# Mutating a minibinder against a DinB-like protein

The binder covered a surface made of helices and loops on a DinB-like domain-containing protein from Bacillaceae. The helices presented a cluster of histidines among aromatic and leucine side chains, while the neighbouring loops offered charged groups and exposed backbone.

Target sequence: MAEAIFEQLRFTRAYTLRALSSISKEVVDVIPAGFNNNIRWNAGHVLGAYEQLLYTNTGETGQLSKDFIDFFKGGTKPSDWQEEPPAYEEIITLLEQQVEQVISTYEGRLDEVIPKEMKLGSFEIKTVRDMISFNIFHEGLHTGLINGLKRSLGK

Starting minibinder, 83 residues: LKQFEGLTKEEIEILKTFLFAKGDMIVPVDEEDMDEEELELFREVKSLIKSGKFTMKDMEDVMFLIWDGKTNEELLEYLEQFR

In silico complex, binder last:
Amino acid sequence: MAEAIFEQLRFTRAYTLRALSSISKEVVDVIPAGFNNNIRWNAGHVLGAYEQLLYTNTGETGQLSKDFIDFFKGGTKPSDWQEEPPAYEEIITLLEQQVEQVISTYEGRLDEVIPKEMKLGSFEIKTVRDMISFNIFHEGLHTGLINGLKRSLGK
Amino acid sequence: LKQFEGLTKEEIEILKTFLFAKGDMIVPVDEEDMDEEELELFREVKSLIKSGKFTMKDMEDVMFLIWDGKTNEELLEYLEQFR
């Protein structure tokens, strides 16, 4: 059964992966003037946000360790990294796997109410559907930032 | 956390919306980690929230400005209308 939101999730992730596939490993760690992050951070942040916002709030176990997520969660930045971050190729592999994992976990559950309501401005996140919808927007926002970083670096 | 002390639940939700947007733009979200420029903006936002006249709808507009890439100076200028 095809749910429109799951089709949008696949579409969005396909775009993200395309944006990331043309980038050399030497470029993903550069922080251009006017930015506080890099392409690796944005890729990891997209990956981690589905676990932090969706899985955690529905009591599901994701595939990322806390240490992995802590490299990329909101409020972190590459200049503060004290250890080697997860490899770019590892982040890409996990991004490739995550969409079908999300769909498998939440198929038939889109109308489930999330125990702890969340608000972001006028947007109220009450159900699994609402949270997936927000994550799709949020991924698009960060893929736009990735493309901005690429343009700043002449890529 | 100390940055949420003295705020109502609604005020905390408004401040968290601000911090979520700033974190996405890779700005420290813990008060103790902010430099003077970020503290100036943070304190202004917190003050406006506590005044009771700055709503979640108003914060949505600020969130969009942050995601648009506005500088702290531009944000402070925008916030003057709420004084």

All structures and binding effects described here came from computation, not experiment. Each design was made from the best design so far and compared with it, and its mutations, always in the binder, were carried forward only if predicted binding improved.

## 1. G23A+E60P

The predicted effect of G23A+E60P on binding was a reduction. No reliable complex emerged. Binder Gly23 had grazed target Gly74 and Gly75, while Glu60, in helix 3, had hydrogen-bonded to the side chain and backbone of target Ser122. Proline cannot replace those bonds and tends to disrupt helices, which may explain the loss.

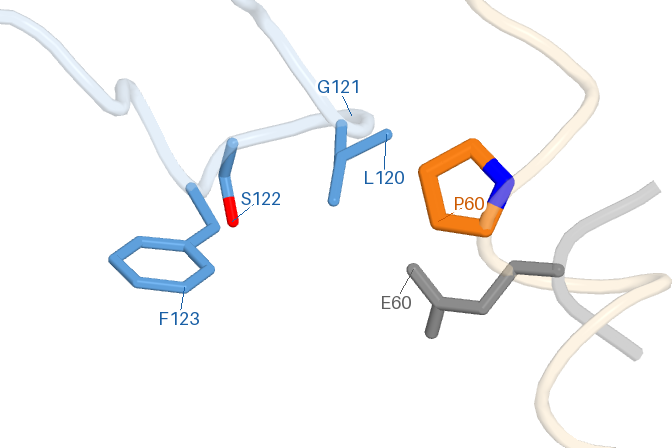
E60P near target Leu120 to Phe123, with the old side chain gray, the new one orange and target residues blue. The close-ups each come from a single predicted structure, whose polar contacts are dashed; only those that persist from model to model count as bonds in the text.

## 2. F20V+D24F

The F20V+D24F variant was predicted to be the weaker binder. Its placement was uncertain. In helix 1, Phe20 had rested against target Leu120, Phe134 and His138, and Asp24 had hydrogen-bonded to target His45, His138 and His142. Valine has less reach and phenylalanine has no polar group, so either could have been responsible.

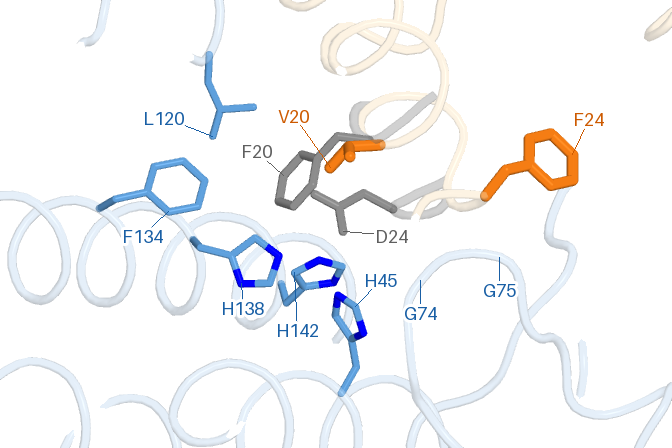
F20V+D24F laid onto the earlier pose, near target His45, Leu120, Phe134, His138 and His142.

## 3. T17S+W67I

Introduced into the binder, T17S+W67I compromised the predicted affinity. Thr17 had touched target Leu120, and Trp67 had covered target Phe137 and Leu141. Both replacements shed nonpolar surface, a plausible cause, though the new complex was too uncertain to inspect.

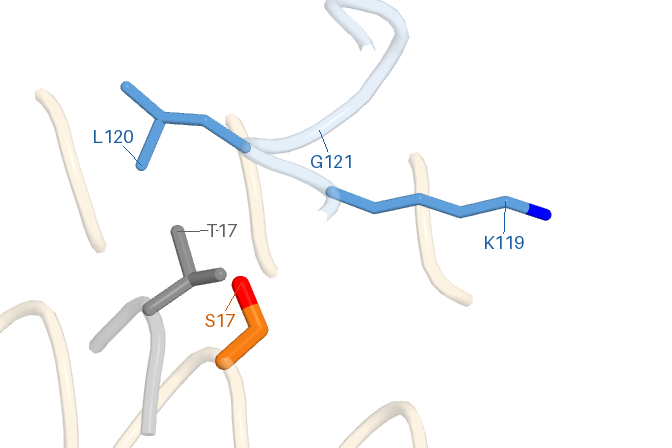
T17S beside target Lys119, Leu120 and Gly121.

## 4. E13L+V27N

For E13L+V27N, the predicted outcome was a gain of affinity. In helix 1, Glu13 had only brushed target Lys119, whereas Leu13 lay against target Glu117. Asn27, in a loop, grazed target Gly75 just as valine had, and binder Met56 gained contact with Lys119. The added packing may have helped, and both mutations were kept.

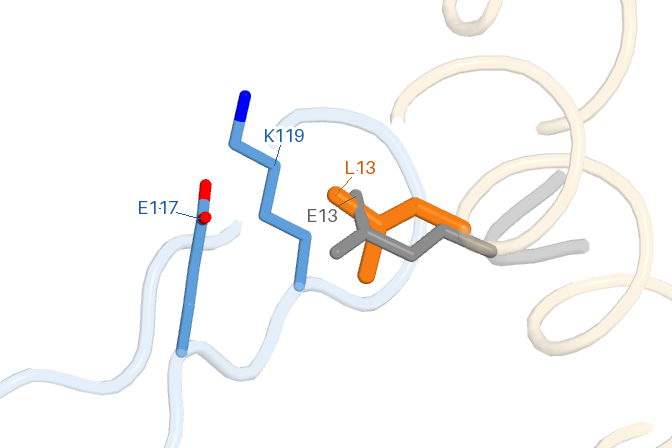
E13L beside target Glu117 and Lys119.

## 5. L13F+D30N

The computed effect of L13F+D30N on binding was an improvement. Phe13 retained leucine's contact with target Glu117 and also reached Lys119; an aromatic ring can lie along the carbon stems of such charged residues. Binder position 30 had no lasting contact before or after, though losing its charge could have mattered. Both mutations were carried forward.

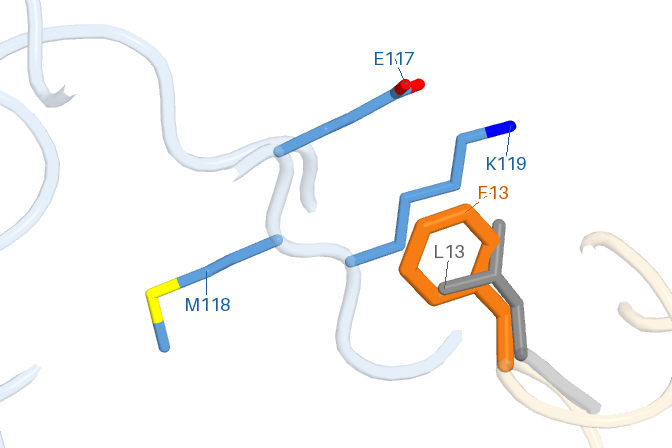
L13F beside target Glu117, Met118 and Lys119.

## 6. K16R+D24P

The K16R+D24P variant was modelled as a much weaker binder. It found no convincing position on the target. Arg16 preserved the positive charge that had sat near target Lys116. Pro24 was the likelier cause, since it removed the carboxylate bonded to the histidines and could distort helix 1.

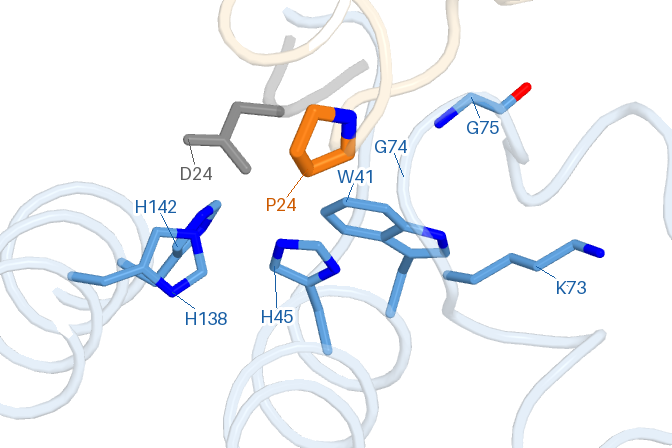
D24P laid onto the earlier pose, near target Trp41, His45, His138 and His142.

## 7. T17R+V29Y

T17R+V29Y severely compromised the predicted affinity. Thr17 had by now combined its contact with target Leu120 with a hydrogen bond to the Gly121 backbone, and Val29 had skimmed target Gly75. Both replacements were much larger and may have crowded these loops, but no dependable structure showed this.

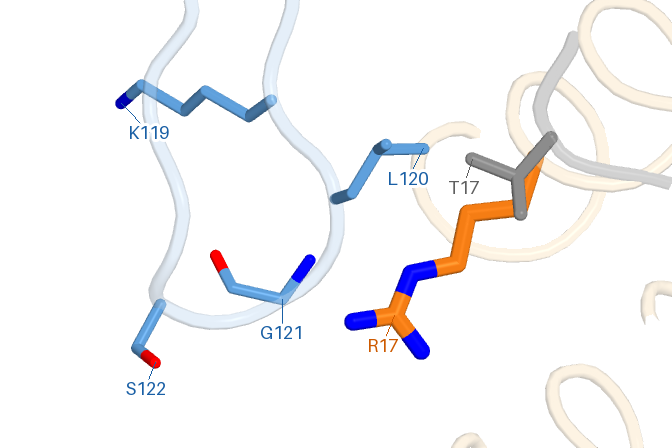
T17R beside target Lys119 to Ser122.

## 8. K9R+T17Q

For K9R+T17Q, the prediction was a large loss of affinity. Arg9 did not maintain the salt bridge from Lys9 to target Glu117, and the bridge from binder Glu10 to target Lys119 also disappeared. Gln17 still touched target Leu120 but bonded to the backbone of Lys119 instead of Gly121. Conserving charge and hydrogen-bonding ability did not conserve the interactions.

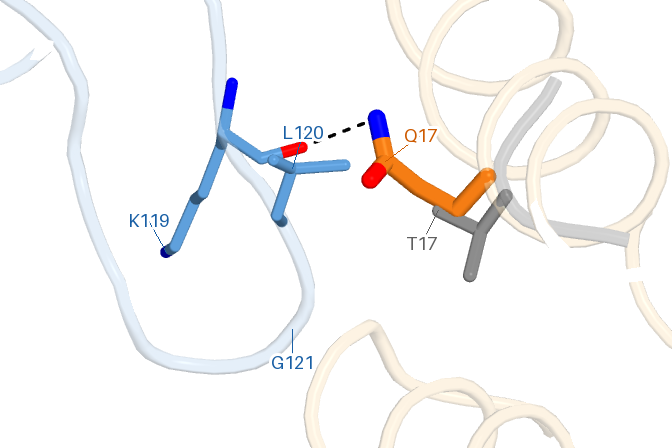
T17Q beside target Lys119, Leu120 and Gly121.

## 9. F20M+D24Y

The predicted effect of F20M+D24Y was a sharp reduction in binding. The complex could not be modelled reliably. Flexible methionine replaced the ring that had lain against target Leu53, Leu120, Phe134 and His138, while bulky, neutral tyrosine probably could not reproduce aspartate's bonds to the histidines.

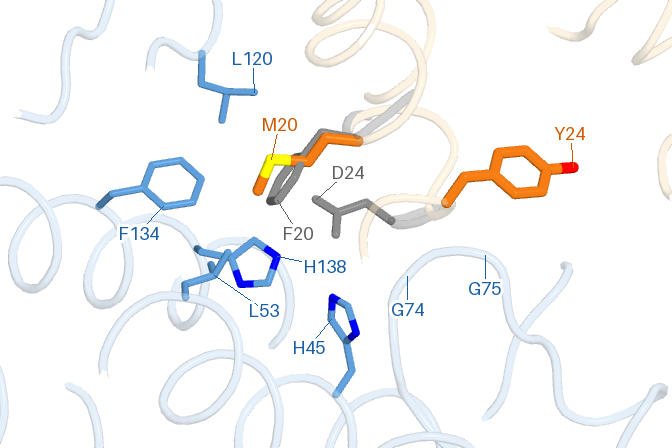
F20M+D24Y laid onto the earlier pose, near target His45, Leu53, Leu120, Phe134 and His138.

## 10. I26G+M56L

The I26G+M56L variant was predicted to be a far stronger binder. Ile26, in a loop, had pressed against target Asn36, Asn37, Trp41, Thr76 and Lys77, a patch that Gly26 hardly touched. However, binder Asn27 now hydrogen-bonded to Asn36, suggesting that glycine let the loop settle differently. In helix 3, Leu56 kept methionine's contact with target Gly121 and also met Lys119. Both mutations were retained.

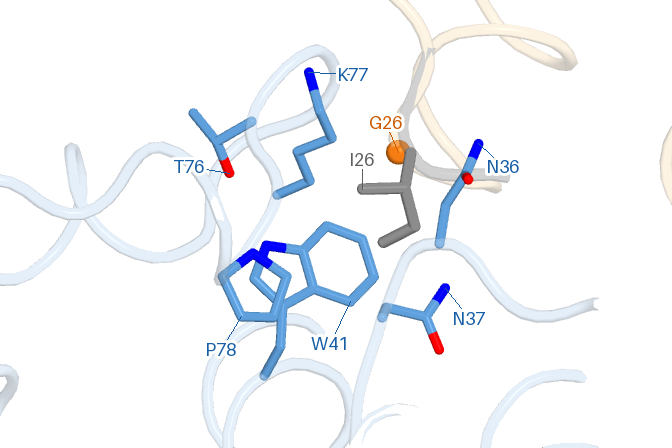
I26G near target Asn36, Asn37, Trp41, Thr76 and Lys77.

## 11. F13E+L56M

With F13E+L56M, the predicted affinity was roughly conserved. Glu13 exchanged the ring's packing for a salt bridge to target Lys119, and Met56 touched only target Gly121. The binder's Lys9 salt bridge and Thr17 backbone bond were lost, while Thr17 and Glu60 gained packing.

These reversions were not kept. Their neutrality hinted that Gly26 had supplied much of the previous gain, although the two could have offset each other.

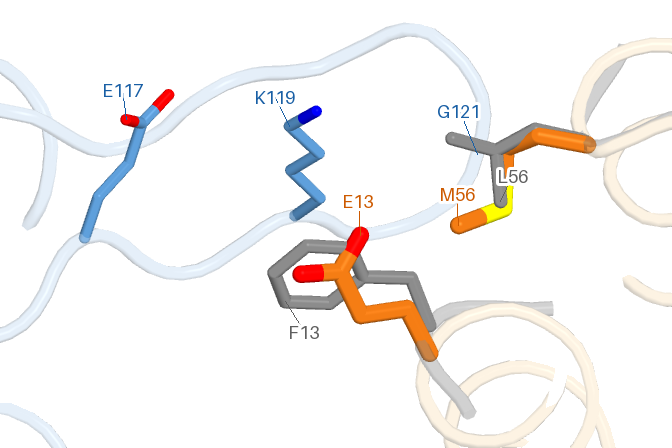
F13E+L56M beside target Glu117, Lys119 and Gly121.

## 12. F20S+E60I

For F20S+E60I, the computed outcome was a steep loss of affinity. No trustworthy binding mode remained. Small, polar Ser20 was ill suited to the hydrophobic patch around target Leu120 and Phe134, and the Ile60 side chain could not hydrogen-bond to target Ser122.

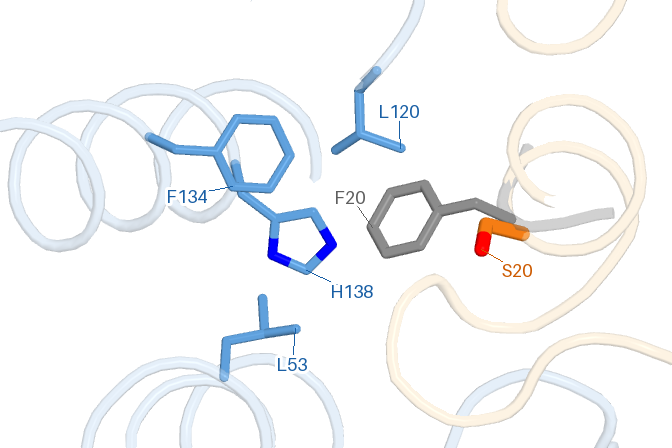
F20S laid onto the earlier pose, near target Leu53, Leu120, Phe134 and His138.

## 13. F20W+N27S

The modelled effect of F20W+N27S on binding was a reduction. Trp20 kept target Leu120 and Phe134 but lost Leu53 and His138, so the larger ring apparently fitted less well. The shorter Ser27 gave up the hydrogen bond to target Asn36. Binder Thr17 also lost its backbone bond, although Met63 gained contact with Leu120.

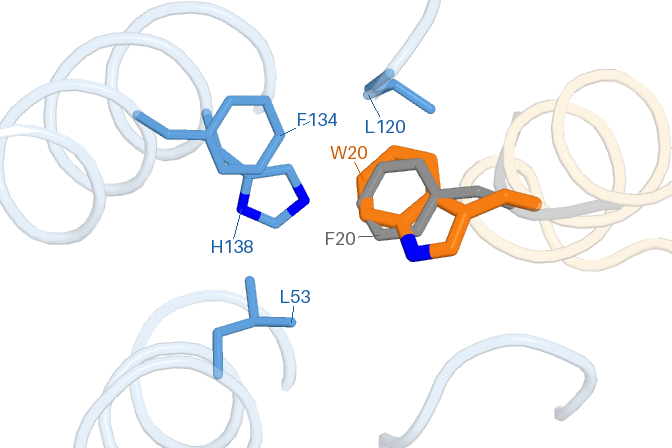
F20W among target Leu53, Leu120, Phe134 and His138.

## 14. N27R+E60Y

The N27R+E60Y variant was expected to bind far more weakly. Its position on the target was unresolved. Asn27 had bonded to target Asn36 and Glu60 to target Ser122, and the bulkier replacements probably could not match those geometries, despite carrying polar groups.

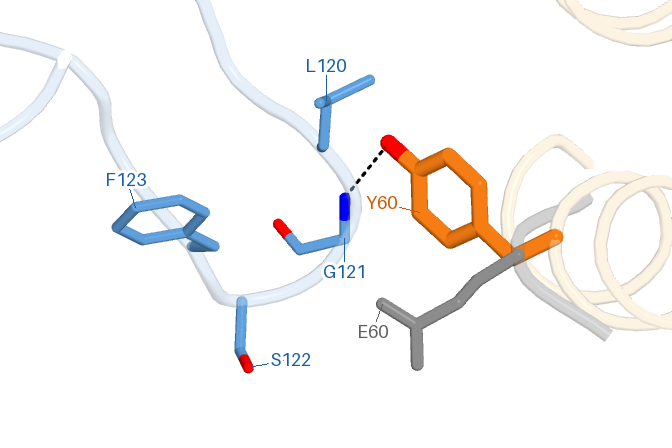
E60Y beside target Leu120 to Phe123.

## 15. D24Y+V29I

D24Y+V29I greatly compromised the computed affinity. Again, no credible complex formed. Isoleucine added only one carbon to the valine resting on target Gly75, so suspicion fell mainly on removing Asp24 from the histidine cluster.

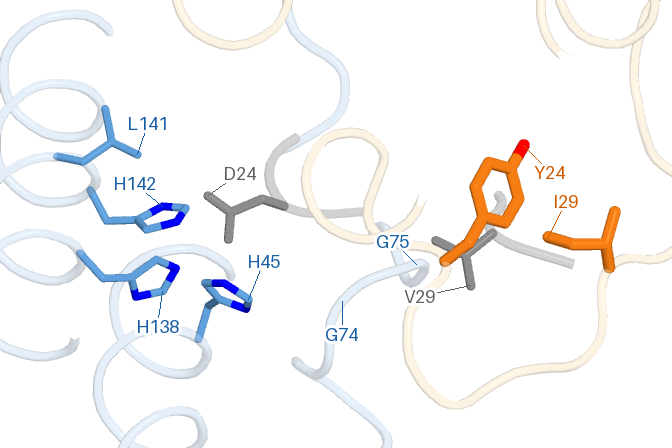
D24Y+V29I laid onto the earlier pose, near target His45, Gly75, His138 and His142.

## 16. D24Y+E60D

For D24Y+E60D, the predicted outcome was a large loss of affinity. The binder shifted, and Tyr24 sat away from the histidines, against target Leu141 and Leu145, with a hydrogen bond to the Leu141 backbone. Binder Asn27 lost target Asn36, and Met25 lost Leu145. Asp60 preserved glutamate's contacts with target Gly121 and Ser122, pointing to position 24 as the likelier cause.

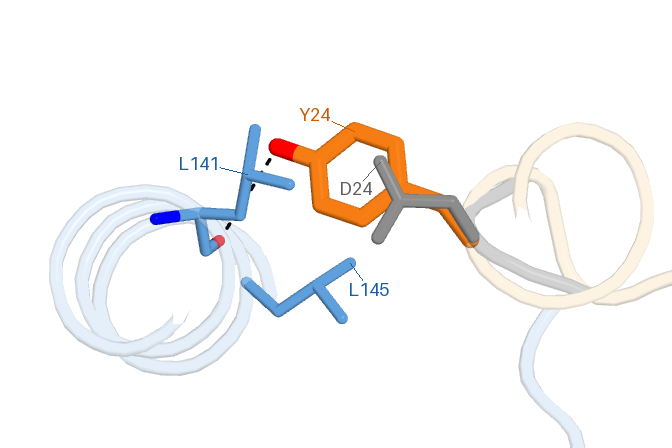
D24Y near target Leu141 and Leu145, with the old binder laid onto the new pose.

## 17. K9N+T17M

The predicted effect of K9N+T17M on binding was a reduction. Neutral Asn9 lost the salt bridge to target Glu117. Met17 lay against target Leu120 and Gly121 but lacked threonine's bond to the Gly121 backbone. Binder Phe13 and Phe20 also lost contact with Glu117 and His138, respectively. The new packing apparently did not compensate.

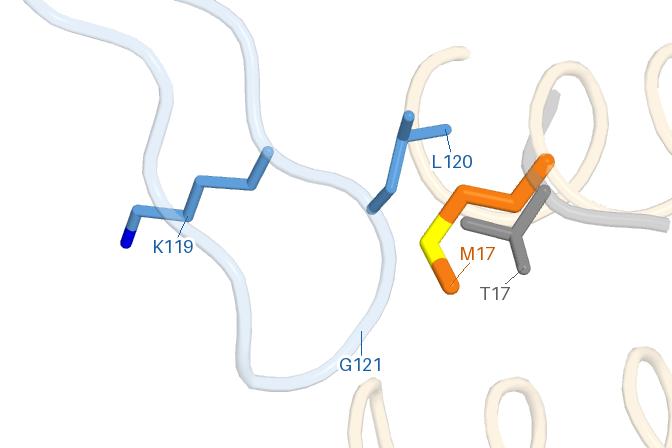
T17M beside target Lys119, Leu120 and Gly121.

## 18. K16Q+G23A

The K16Q+G23A variant was modelled as the weaker binder. Gln16 removed the like-charge pairing with target Lys116, and Ala23 touched target Gly74 while keeping glycine's backbone hydrogen bond to Gly75. Neither local change explained the result. However, binder Phe20 lost target His138 and Val29 lost Gly75, perhaps because the added methyl group displaced the binder slightly.

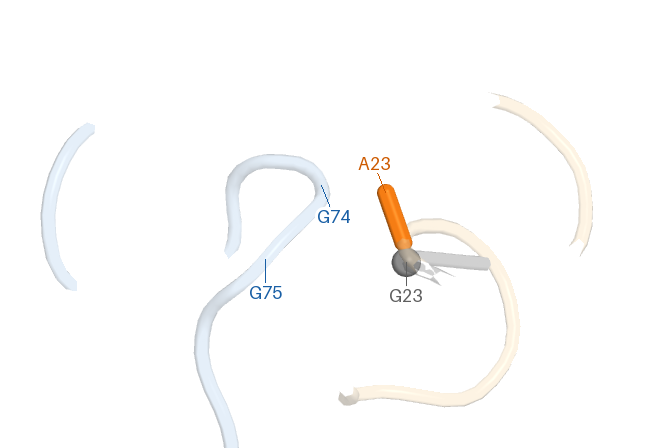
G23A beside target Gly74 and Gly75.

## What the predictions favor

Design 10 was the best overall, carrying E13F+I26G+V27N+D30N+M56L relative to the start. Its interface was modelled with confidence, and its predicted binding was far better than that of the starting binder.

Final sequence: LKQFEGLTKEEIFILKTFLFAKGDMGNPVNEEDMDEEELELFREVKSLIKSGKFTLKDMEDVMFLIWDGKTNEELLEYLEQFR

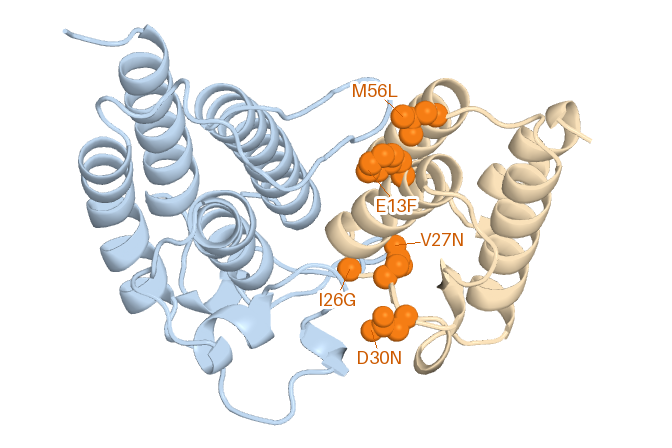
The whole final complex, with the target pale blue, the binder pale orange and side chains that differ from the start as orange spheres.

Because mutations came in pairs, preferences at single positions remain inferences. At the centre of the interface, the predictions favored a short carboxylate, binder Asp24, facing target His45, His138 and His142, and a ring of moderate size, Phe20, against target Leu53, Leu120, Phe134 and His138. Every design replacing either fared worse. Binder Trp67 supplied further hydrophobic cover over target Phe137 and Leu141.

Along the target loop from Glu117 to Ser122, they favored well-placed polar groups on the binder: Lys9 and Glu10 for salt bridges, Thr17 for the Gly121 backbone, and a carboxylate at 60 for Ser122. Phe13 and Leu56 added packing, though glutamate and methionine together did about as well. Near target Asn36 and Gly75, they favored glycine at binder positions 23 and 26, with Asn27 as a hydrogen-bonding partner.

The changes to avoid, on these predictions, were prolines in the contacting helices, bulky replacements at binder positions 17, 24, 27 and 60, and trading an established hydrogen bond for extra packing.